# Side-chain chemistry at a nanobody's interface with a bacterial DUF2442 protein

This site posed a mixed chemical problem. On the target, a bacterial DUF2442 domain-containing protein, a hydrophobic patch lay between a run of acidic side chains and an arginine, so a binder had to cover oily surface while dealing with both signs of charge.

Target sequence: MKFHKVKDVSALSNLRLNIQFTNGTTKIYDVAPLMQRFSVFKILGDEALFRDVKVEQGGYGIVWNDDLDLSCDEL

Starting nanobody (VHH): DVQLQESGGGLVQAGGSLRLSCAASGSISNFYRLGWWRQAPGKEREFVARIFNKSIITLADSVKGRFTISIDSAENTLALQMNRLKPEDTAVYYCFAQDDRKYWGQGTQVTVSS

Structure prediction before any mutation:
């Protein structure tokens, strides 16, 4: 299994995230398709919540709140 | 309220195969995470396989190369194809689905004899 833990995450405009992985690579992740497909992600239309994204303890993913996260293997 | 029901478990000799199915009362396409977990006697429930966003598949290291997870849209089921089964695969297998809530099936027993 080849996935890397998350080192850092920051919010960009237009529902995008800049994700830095522990192996030194970065990725721009677009959240908008998830919001259109799954209702649970539509709360990220609140810019304050979207921008409050954090790296999950241990780097296993990113988290917005107790009910909404993405794992490193899902990014 | 969504209900999940597993089927396809049973007794099989080591090296054999089984295919598990999980039927959902609602559309399985509404869940952004679908997967399988298992629990052997005296152990904690452990991750087996997951599909995220109907496309990204994650398998536990212990089953990689032997198990395949898939969605059957026509049957509205989640499936787990288990090949080259080992005695350590013996467990109750639980279907898992997640939207804003987490849903678990009742489990199906898989027993692999040596």
């Amino acid at each position: 299994m080849k996935f890397h833990k998350v080192k850092d995450v920051s919010a960009l405009s237009n529902l995008r995230l800049n994700i830095q992985f522990t192996n030194g690579t970065t990725k721009i992740y677009d959240v908008a398709p998830l919001m259109q497909r799954f209702s649970v992600f539509k709360i990220l239309g609140d810019e304050a919540l979207f921008r409050d994204v954090k790296v999950e303890q241990g780097g296993y993913g990113i988290v917005w709140n107790d009910d909404l996260d993405l794992s490193c293997d899902e990014l | 309220d969504v209900q999940l029901q597993e089927s396809g478990g049973g007794l099989v000799q080591a090296g054999g195969s089984l295919r598990l199915s999980c039927a959902a009362s609602g559309s399985i396409s509404n869940f952004y995470r679908l997967g399988w977990w298992r629990q052997a006697p005296g152990k904690e429930r452990e991750f087996v396989a997951r599909i995220f966003n109907k496309s990204i598949i994650t398998l536990a290291d212990s089953v990689k190369g032997r198990f395949t997870i898939s969605i059957d849209s026509a049957e509205n089921t989640l499936a787990l194809q288990m090949n080259r089964l080992k005695p350590e695969d013996t467990a109750v297998y639980y279907c898992f689905a997640q939207d804003d809530r987490k849903y678990w099936g009742q489990g199906t027993q898989v027993t692999v004899s040596s």

Residues are numbered sequentially along each chain, not by an antibody scheme. Every structure and binding change below came from a computational model, and none was measured. Each variant was built on, and compared with, the working design, meaning the best one up to that point.

## The loops around the hydrophobic patch

The first variant combined Tyr32 to Ile with Lys54 to Tyr. The binder's Tyr32, in CDR1, had rested on the target's Phe38, Val40 and Phe41, while Lys54, in CDR2, lay against the like-charged target Arg37. Against the starting design, predicted binding favored the start by a wide margin. The model could not place the variant reliably. Losing the ring at 32 may have hurt, as may adding bulk at 54, but the pair could not be separated.

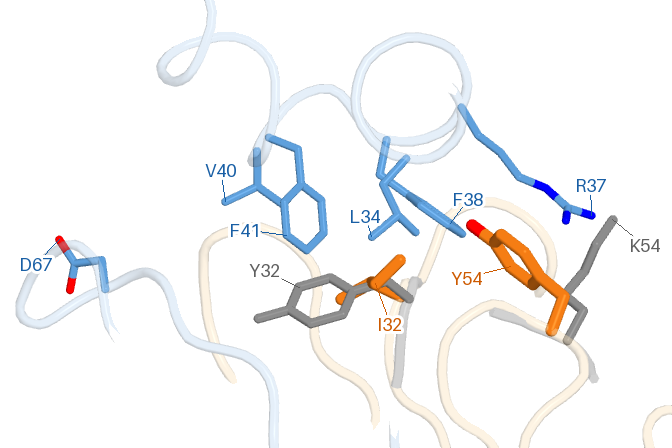
Tyr32 to Ile and Lys54 to Tyr, overlaid on the earlier pose near target Arg37, Phe38, Val40 and Phe41, with old side chains gray, new ones orange and target residues blue. Dashes in these pictures mark polar contacts in a single prediction; the text counts only contacts that most of the models share.

Next came Asp100 to Gly in CDR3, where the aspartate had pressed against target Val40. This variant showed improved predicted binding and became the working design. Gly100 only grazed target Val40 and Asp67, and the binder's Tyr32 gained a hydrogen bond to the Asp67 backbone. Removing the side chain probably relieved crowding, and it also took a negative charge away from an acidic neighbor.

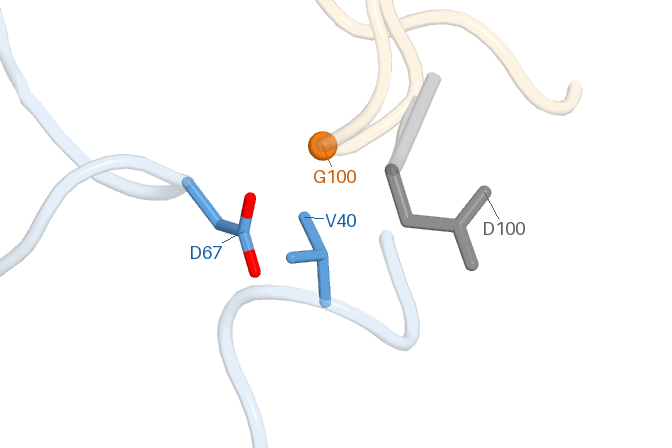
Asp100 to Gly, with target Val40 and Asp67.

Asn53 to Gly altered a CDR2 residue that had packed against target Leu34 and Phe38 and hydrogen-bonded to Arg37 through both side chain and backbone. With glycine introduced, the model predicted looser binding, and Asn53 stayed. Only the backbone bond survived, which suggested that the side chain's packing, its polar contact, or both had been useful.

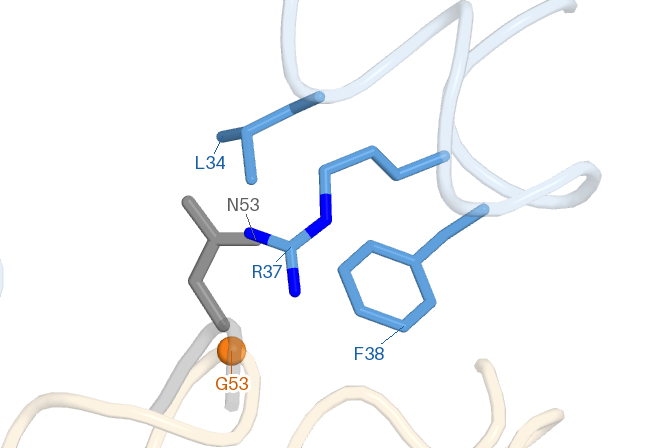
Asn53 to Gly, with target Leu34, Arg37 and Phe38.

Gly100 to Ile put a branched side chain where glycine had just brushed target Val40 and Asp67. In the computed comparison, the advantage went to the working design. Ile100 did pack on Val40, but the binder's Tyr32 lost its bond to Asp67. A hydrophobic contact here apparently did not repay the cost of fitting in a side chain.

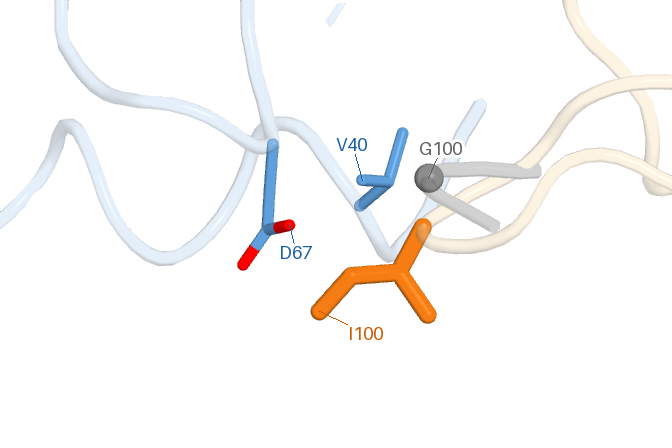
Gly100 to Ile, with target Val40 and Asp67.

## CDR1 and CDR2, from the acidic cluster to Arg37

Ile56 to Tyr changed a CDR2 residue that by then made only glancing contact with target Asp73 and Glu74. The variant showed essentially unchanged predicted binding and was not kept. Tyr56 found no consistent partner. The binder also lost Tyr32's bond to Asp67 and Thr58's packing on Asp73, so neither contact seemed decisive.

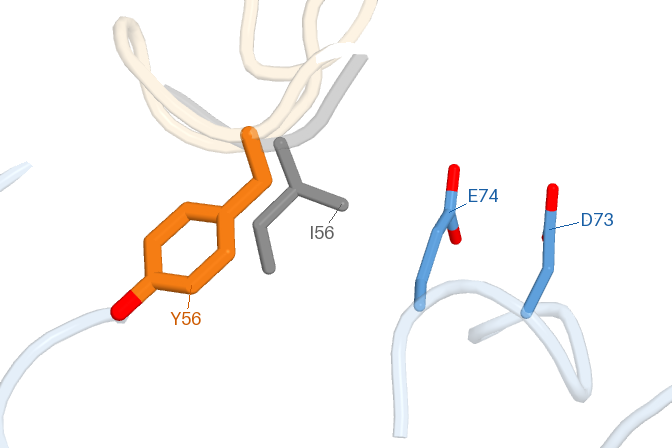
Ile56 to Tyr, with target Asp73 and Glu74.

Tyr32 to Phe was paired with Lys54 to Gly. Tyr32 had covered target Phe38, Val40 and Phe41 and bonded to the Asp67 backbone, while Lys54 now leaned on Phe38, still close to Arg37. With both mutations in, the prediction was tighter binding, and both entered the working design.

Phe32 kept all three hydrophobic contacts without the hydrogen bond, Gly54 barely reached Arg37, and the binder's Arg33 stopped packing on Glu74. Relief of lysine–arginine repulsion was a plausible cause, as was a less polar ring on the patch, but neither mutation was tested alone.

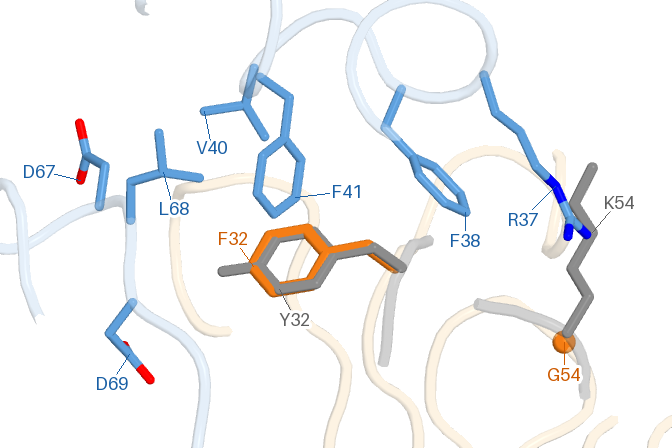
Tyr32 to Phe and Lys54 to Gly, with target Arg37, Phe38, Val40, Phe41 and Asp67.

Asn30 to Asp and Arg33 to His came together in CDR1. Asn30 had only skimmed target Phe38, whereas Arg33 formed salt bridges with Asp69 and Glu74 and a hydrogen bond to the Asp69 backbone. Predicted binding strongly favored the working design.

Asp30 remained peripheral. His33 packed on and hydrogen-bonded to Glu74 but made no salt bridge, and the binder's Asn53 shifted its packing from Leu34 to Arg37. The shorter, mostly neutral histidine was the likelier culprit, although the added charge at 30 could have contributed.

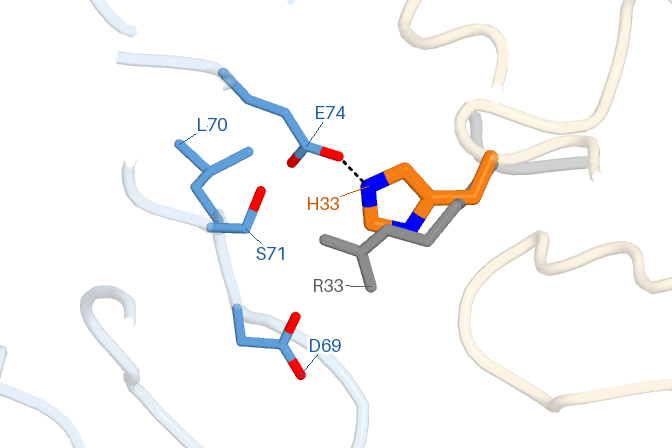
Arg33 to His, with target Asp69, Leu70, Ser71 and Glu74.

The next variant carried Phe32 to Trp and Phe52 to Asn. Phe32 had sat on target Phe38, Val40 and Phe41, and Phe52, in CDR2, on Leu34, Leu70 and Glu74. It showed sharply reduced predicted binding and was dropped.

Trp32 held the patch and added a hydrogen bond to Glu74, while Asn52 bonded to Asp73 and Glu74 but left both leucines. The binder's Arg50 lost its bridge to Glu74, and Asn53 moved onto Glu74, losing Phe38 and its side-chain bond to Arg37. New polar bonds apparently could not replace hydrophobic packing, though tryptophan's bulk may have shared the blame.

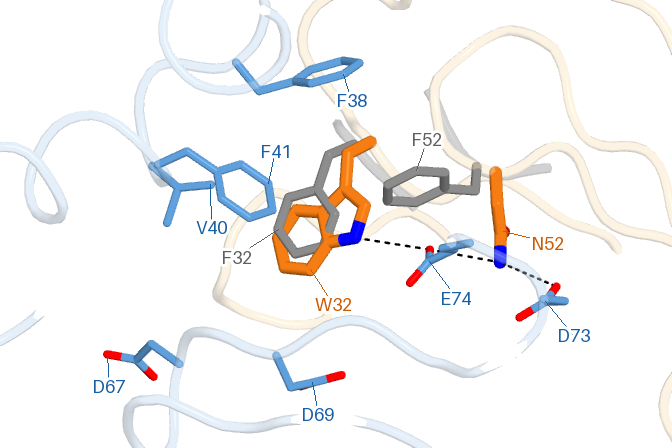
Phe32 to Trp and Phe52 to Asn, with target Phe38, Val40, Phe41, Asp73 and Glu74.

## The CDR3 edge and the middle of the interface

Asp99 to Ser replaced a CDR3 residue that had scarcely touched target Val40. With serine introduced, modelled binding held about steady, so Asp99 remained. Ser99 was just as marginal, suggesting that charge mattered little at this outlying position.

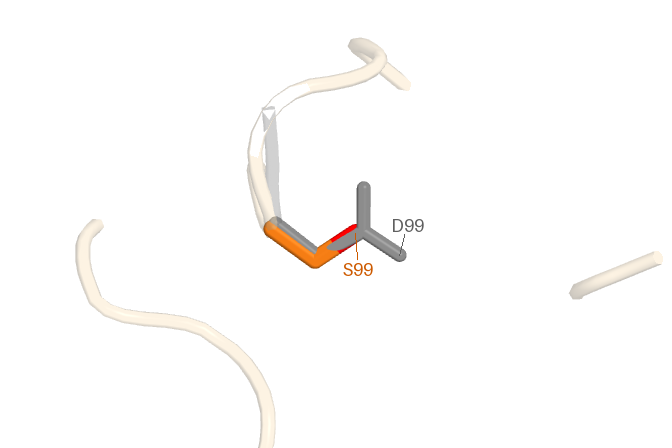
Asp99 to Ser, with no target residue near enough to be drawn.

Arg33 to Lys kept the positive charge of the residue that had bridged target Asp69 and Glu74 and bonded to the Asp69 backbone. The computed advantage lay heavily with the working design. No dependable binding pose emerged, so charge alone was evidently not enough. Arginine's broad guanidinium group can donate hydrogen bonds to several partners at once, a geometry that lysine probably could not reproduce.

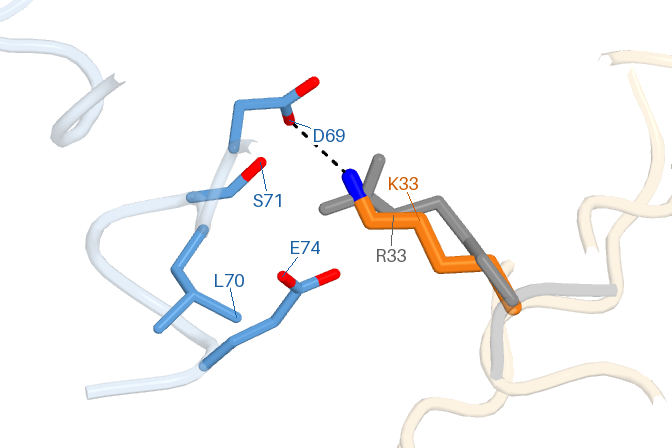
Arg33 to Lys, with target Asp69, Leu70, Ser71 and Glu74.

Phe32 to Lys exchanged the ring lying on target Phe38, Val40 and Phe41 for a flexible, charged chain. The variant showed much weaker predicted binding and was discarded. Its position on the target was uncertain too. Despite the acids nearby, the likely problem was asking a charged group to cover a nonpolar surface.

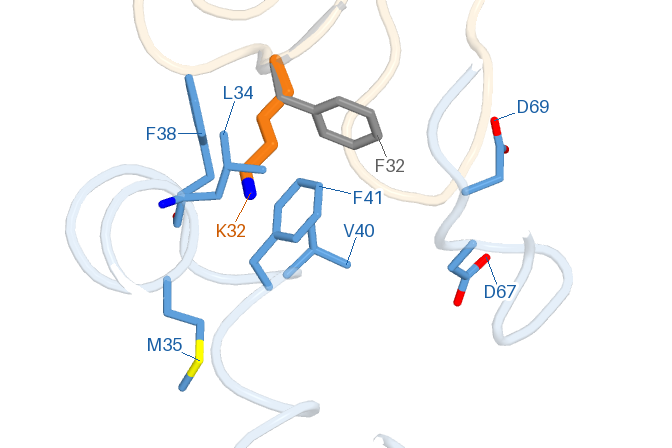
Phe32 to Lys, overlaid on the earlier pose near target Phe38, Val40, Phe41, Asp67 and Asp69.

Phe52 to Leu kept a hydrophobic residue where the ring had contacted target Leu34, Leu70 and Glu74. With leucine in place, the model expected far looser binding, and Phe52 was retained. There was no trustworthy pose to inspect, but the result suggested that this spot needed the size or flat shape of the ring as well as its oiliness.

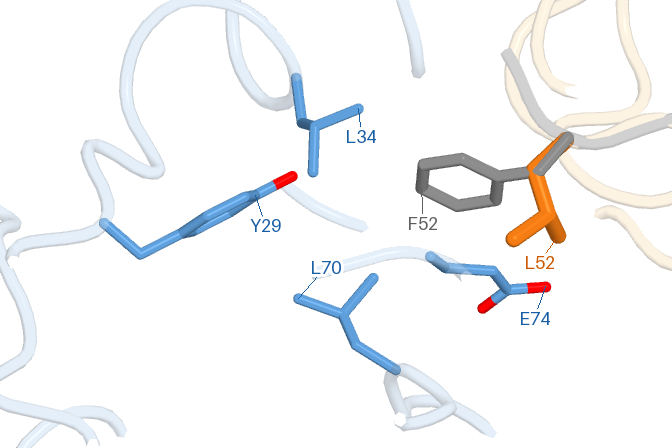
Phe52 to Leu, overlaid on the earlier pose near target Tyr29, Leu34, Leu70 and Glu74.

Gly100 to Phe placed a ring where glycine had lightly touched target Val40 and Asp67. Predicted binding favored the working design. Phe100 packed on Ser39 and Val40, and the contacts alone did not explain the loss. Since aspartate, isoleucine and phenylalanine all trailed glycine, the loop may have needed its small size or backbone freedom.

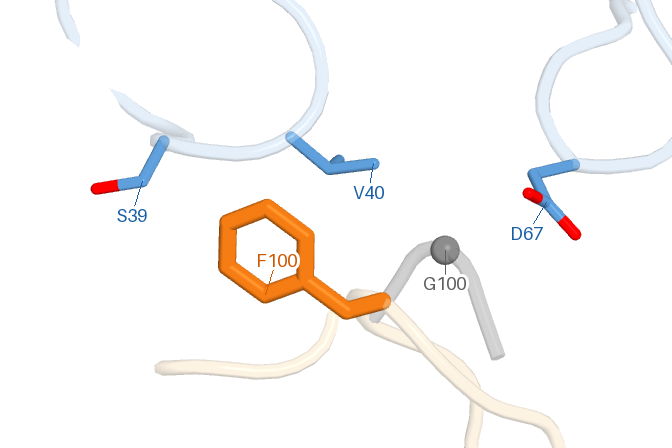
Gly100 to Phe, with target Ser39, Val40 and Asp67.

## CDR2 and the neighboring CDR1 contact

Phe52 to Val was combined with Gly54 to Ser. Phe52 had spanned target Leu34, Leu70 and Glu74, and Gly54 had just grazed Arg37. This variant showed greatly reduced predicted binding and was set aside.

Val52 reached only Glu74, while Ser54 hydrogen-bonded to Arg37. The binder's Phe32 left Val40 and picked up Leu34, Leu70 and Glu74, as though filling the vacancy. Its Arg50 lost the Glu74 bridge and its Asn53 lost Leu34. The smaller residue at 52 was the probable cause, given the leucine result, though serine's effect was not isolated.

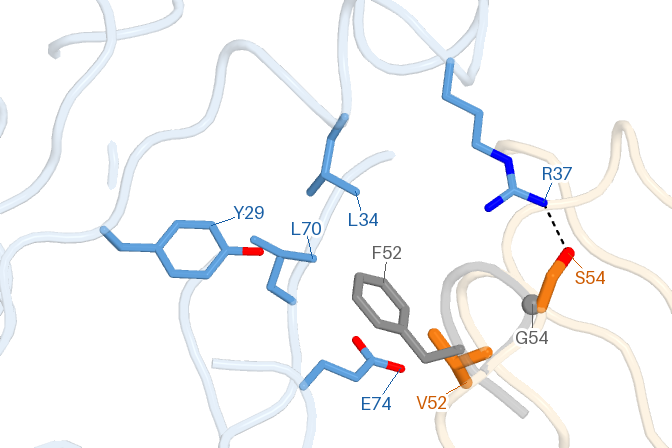
Phe52 to Val and Gly54 to Ser, with target Leu34, Arg37, Leu70 and Glu74.

Arg50 to Lys changed the CDR2 residue that had formed salt bridges with target Asp73 and Glu74. With lysine introduced, the prediction was tighter binding, and the mutation joined the working design. Lys50 kept both bridges, added a hydrogen bond to Ser71 and packed on Glu74. Its compact ammonium group probably fitted among these three residues better than a guanidinium. The same swap had gone the other way at 33, a reminder that conservative mutations depend on local geometry.

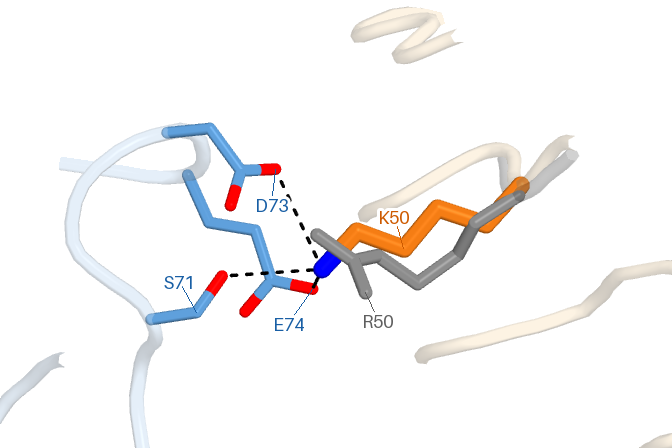
Arg50 to Lys, with target Ser71, Asp73 and Glu74.

Phe32 to Ile, now as a single mutation, replaced the ring covering target Phe38, Val40 and Phe41. The modelled comparison favored the working design. Ile32 held both phenylalanines but missed Val40. The binder gained a backbone bond from Ser29 to Arg37 and packing of Arg33 on Glu74, which apparently did not make up for covering less of the patch.

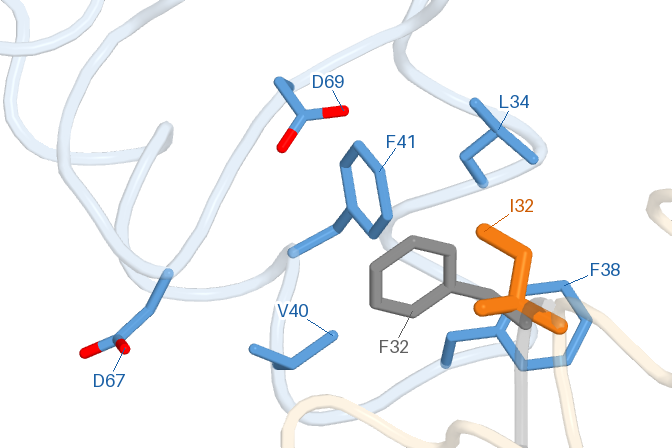
Phe32 to Ile, with target Phe38, Val40 and Phe41.

Asn53 to Asp added a negative charge to the residue that had packed on target Leu34 and Phe38 and hydrogen-bonded to Arg37. The variant showed roughly unchanged predicted binding, so Asn53 stayed. Asp53 preserved the packing and backbone bond and formed a salt bridge with Arg37. The cost of stripping water from a carboxylate may have offset that attraction.

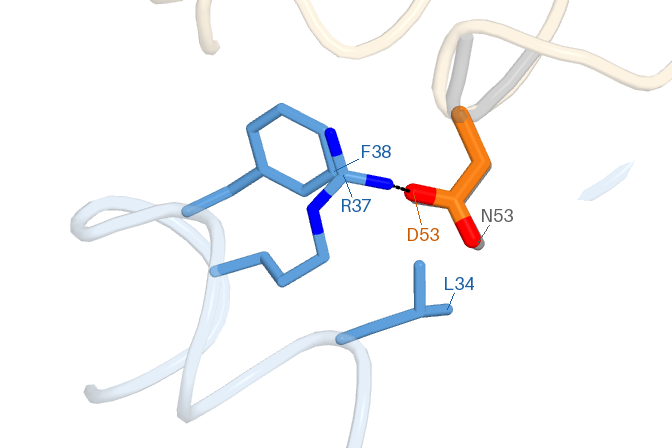
Asn53 to Asp, with target Leu34, Arg37 and Phe38.

## What this target asked of a binder

The best design overall carried Tyr32 to Phe, Arg50 to Lys, Lys54 to Gly and Asp100 to Gly. It had a confidently modelled interface and was predicted to bind far better than the starting nanobody.

Final sequence: DVQLQESGGGLVQAGGSLRLSCAASGSISNFFRLGWWRQAPGKEREFVAKIFNGSIITLADSVKGRFTISIDSAENTLALQMNRLKPEDTAVYYCFAQDGRKYWGQGTQVTVSS

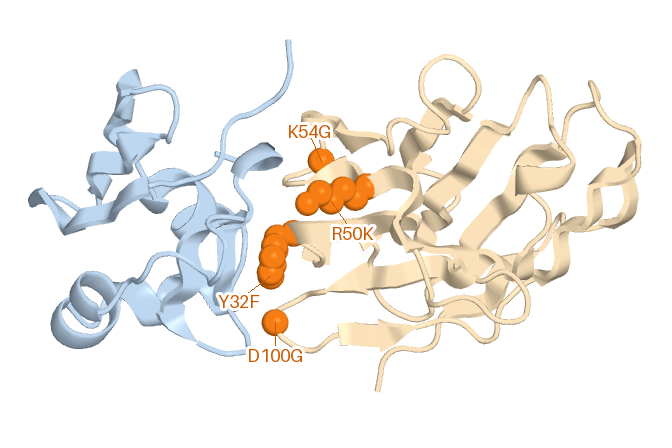
The final complex, with the target pale blue, the binder pale orange and side chains that differ from the start as orange spheres.

The predictions favored two aromatic anchors on the binder: Phe32 over target Phe38, Val40 and Phe41, and Phe52 against Leu34, Leu70 and Glu74. The acidic cluster was best met by two distinct cations, Arg33 for target Asp69 and Glu74, and Lys50 for Ser71, Asp73 and Glu74. Binder position 53 took asparagine or aspartate about equally well beside Arg37, and Thr58 supplied a hydrogen bond to Asp73, though it was never varied.

At the edges, the model preferred glycine at binder position 100 and, as part of a pair, at 54, while the changes tried at 56 and 99 made little difference. The predictions argued against shrinking either aromatic anchor, putting charge on the hydrophobic patch, replacing Arg33, stripping the side chain from 53 or adding bulk at 100.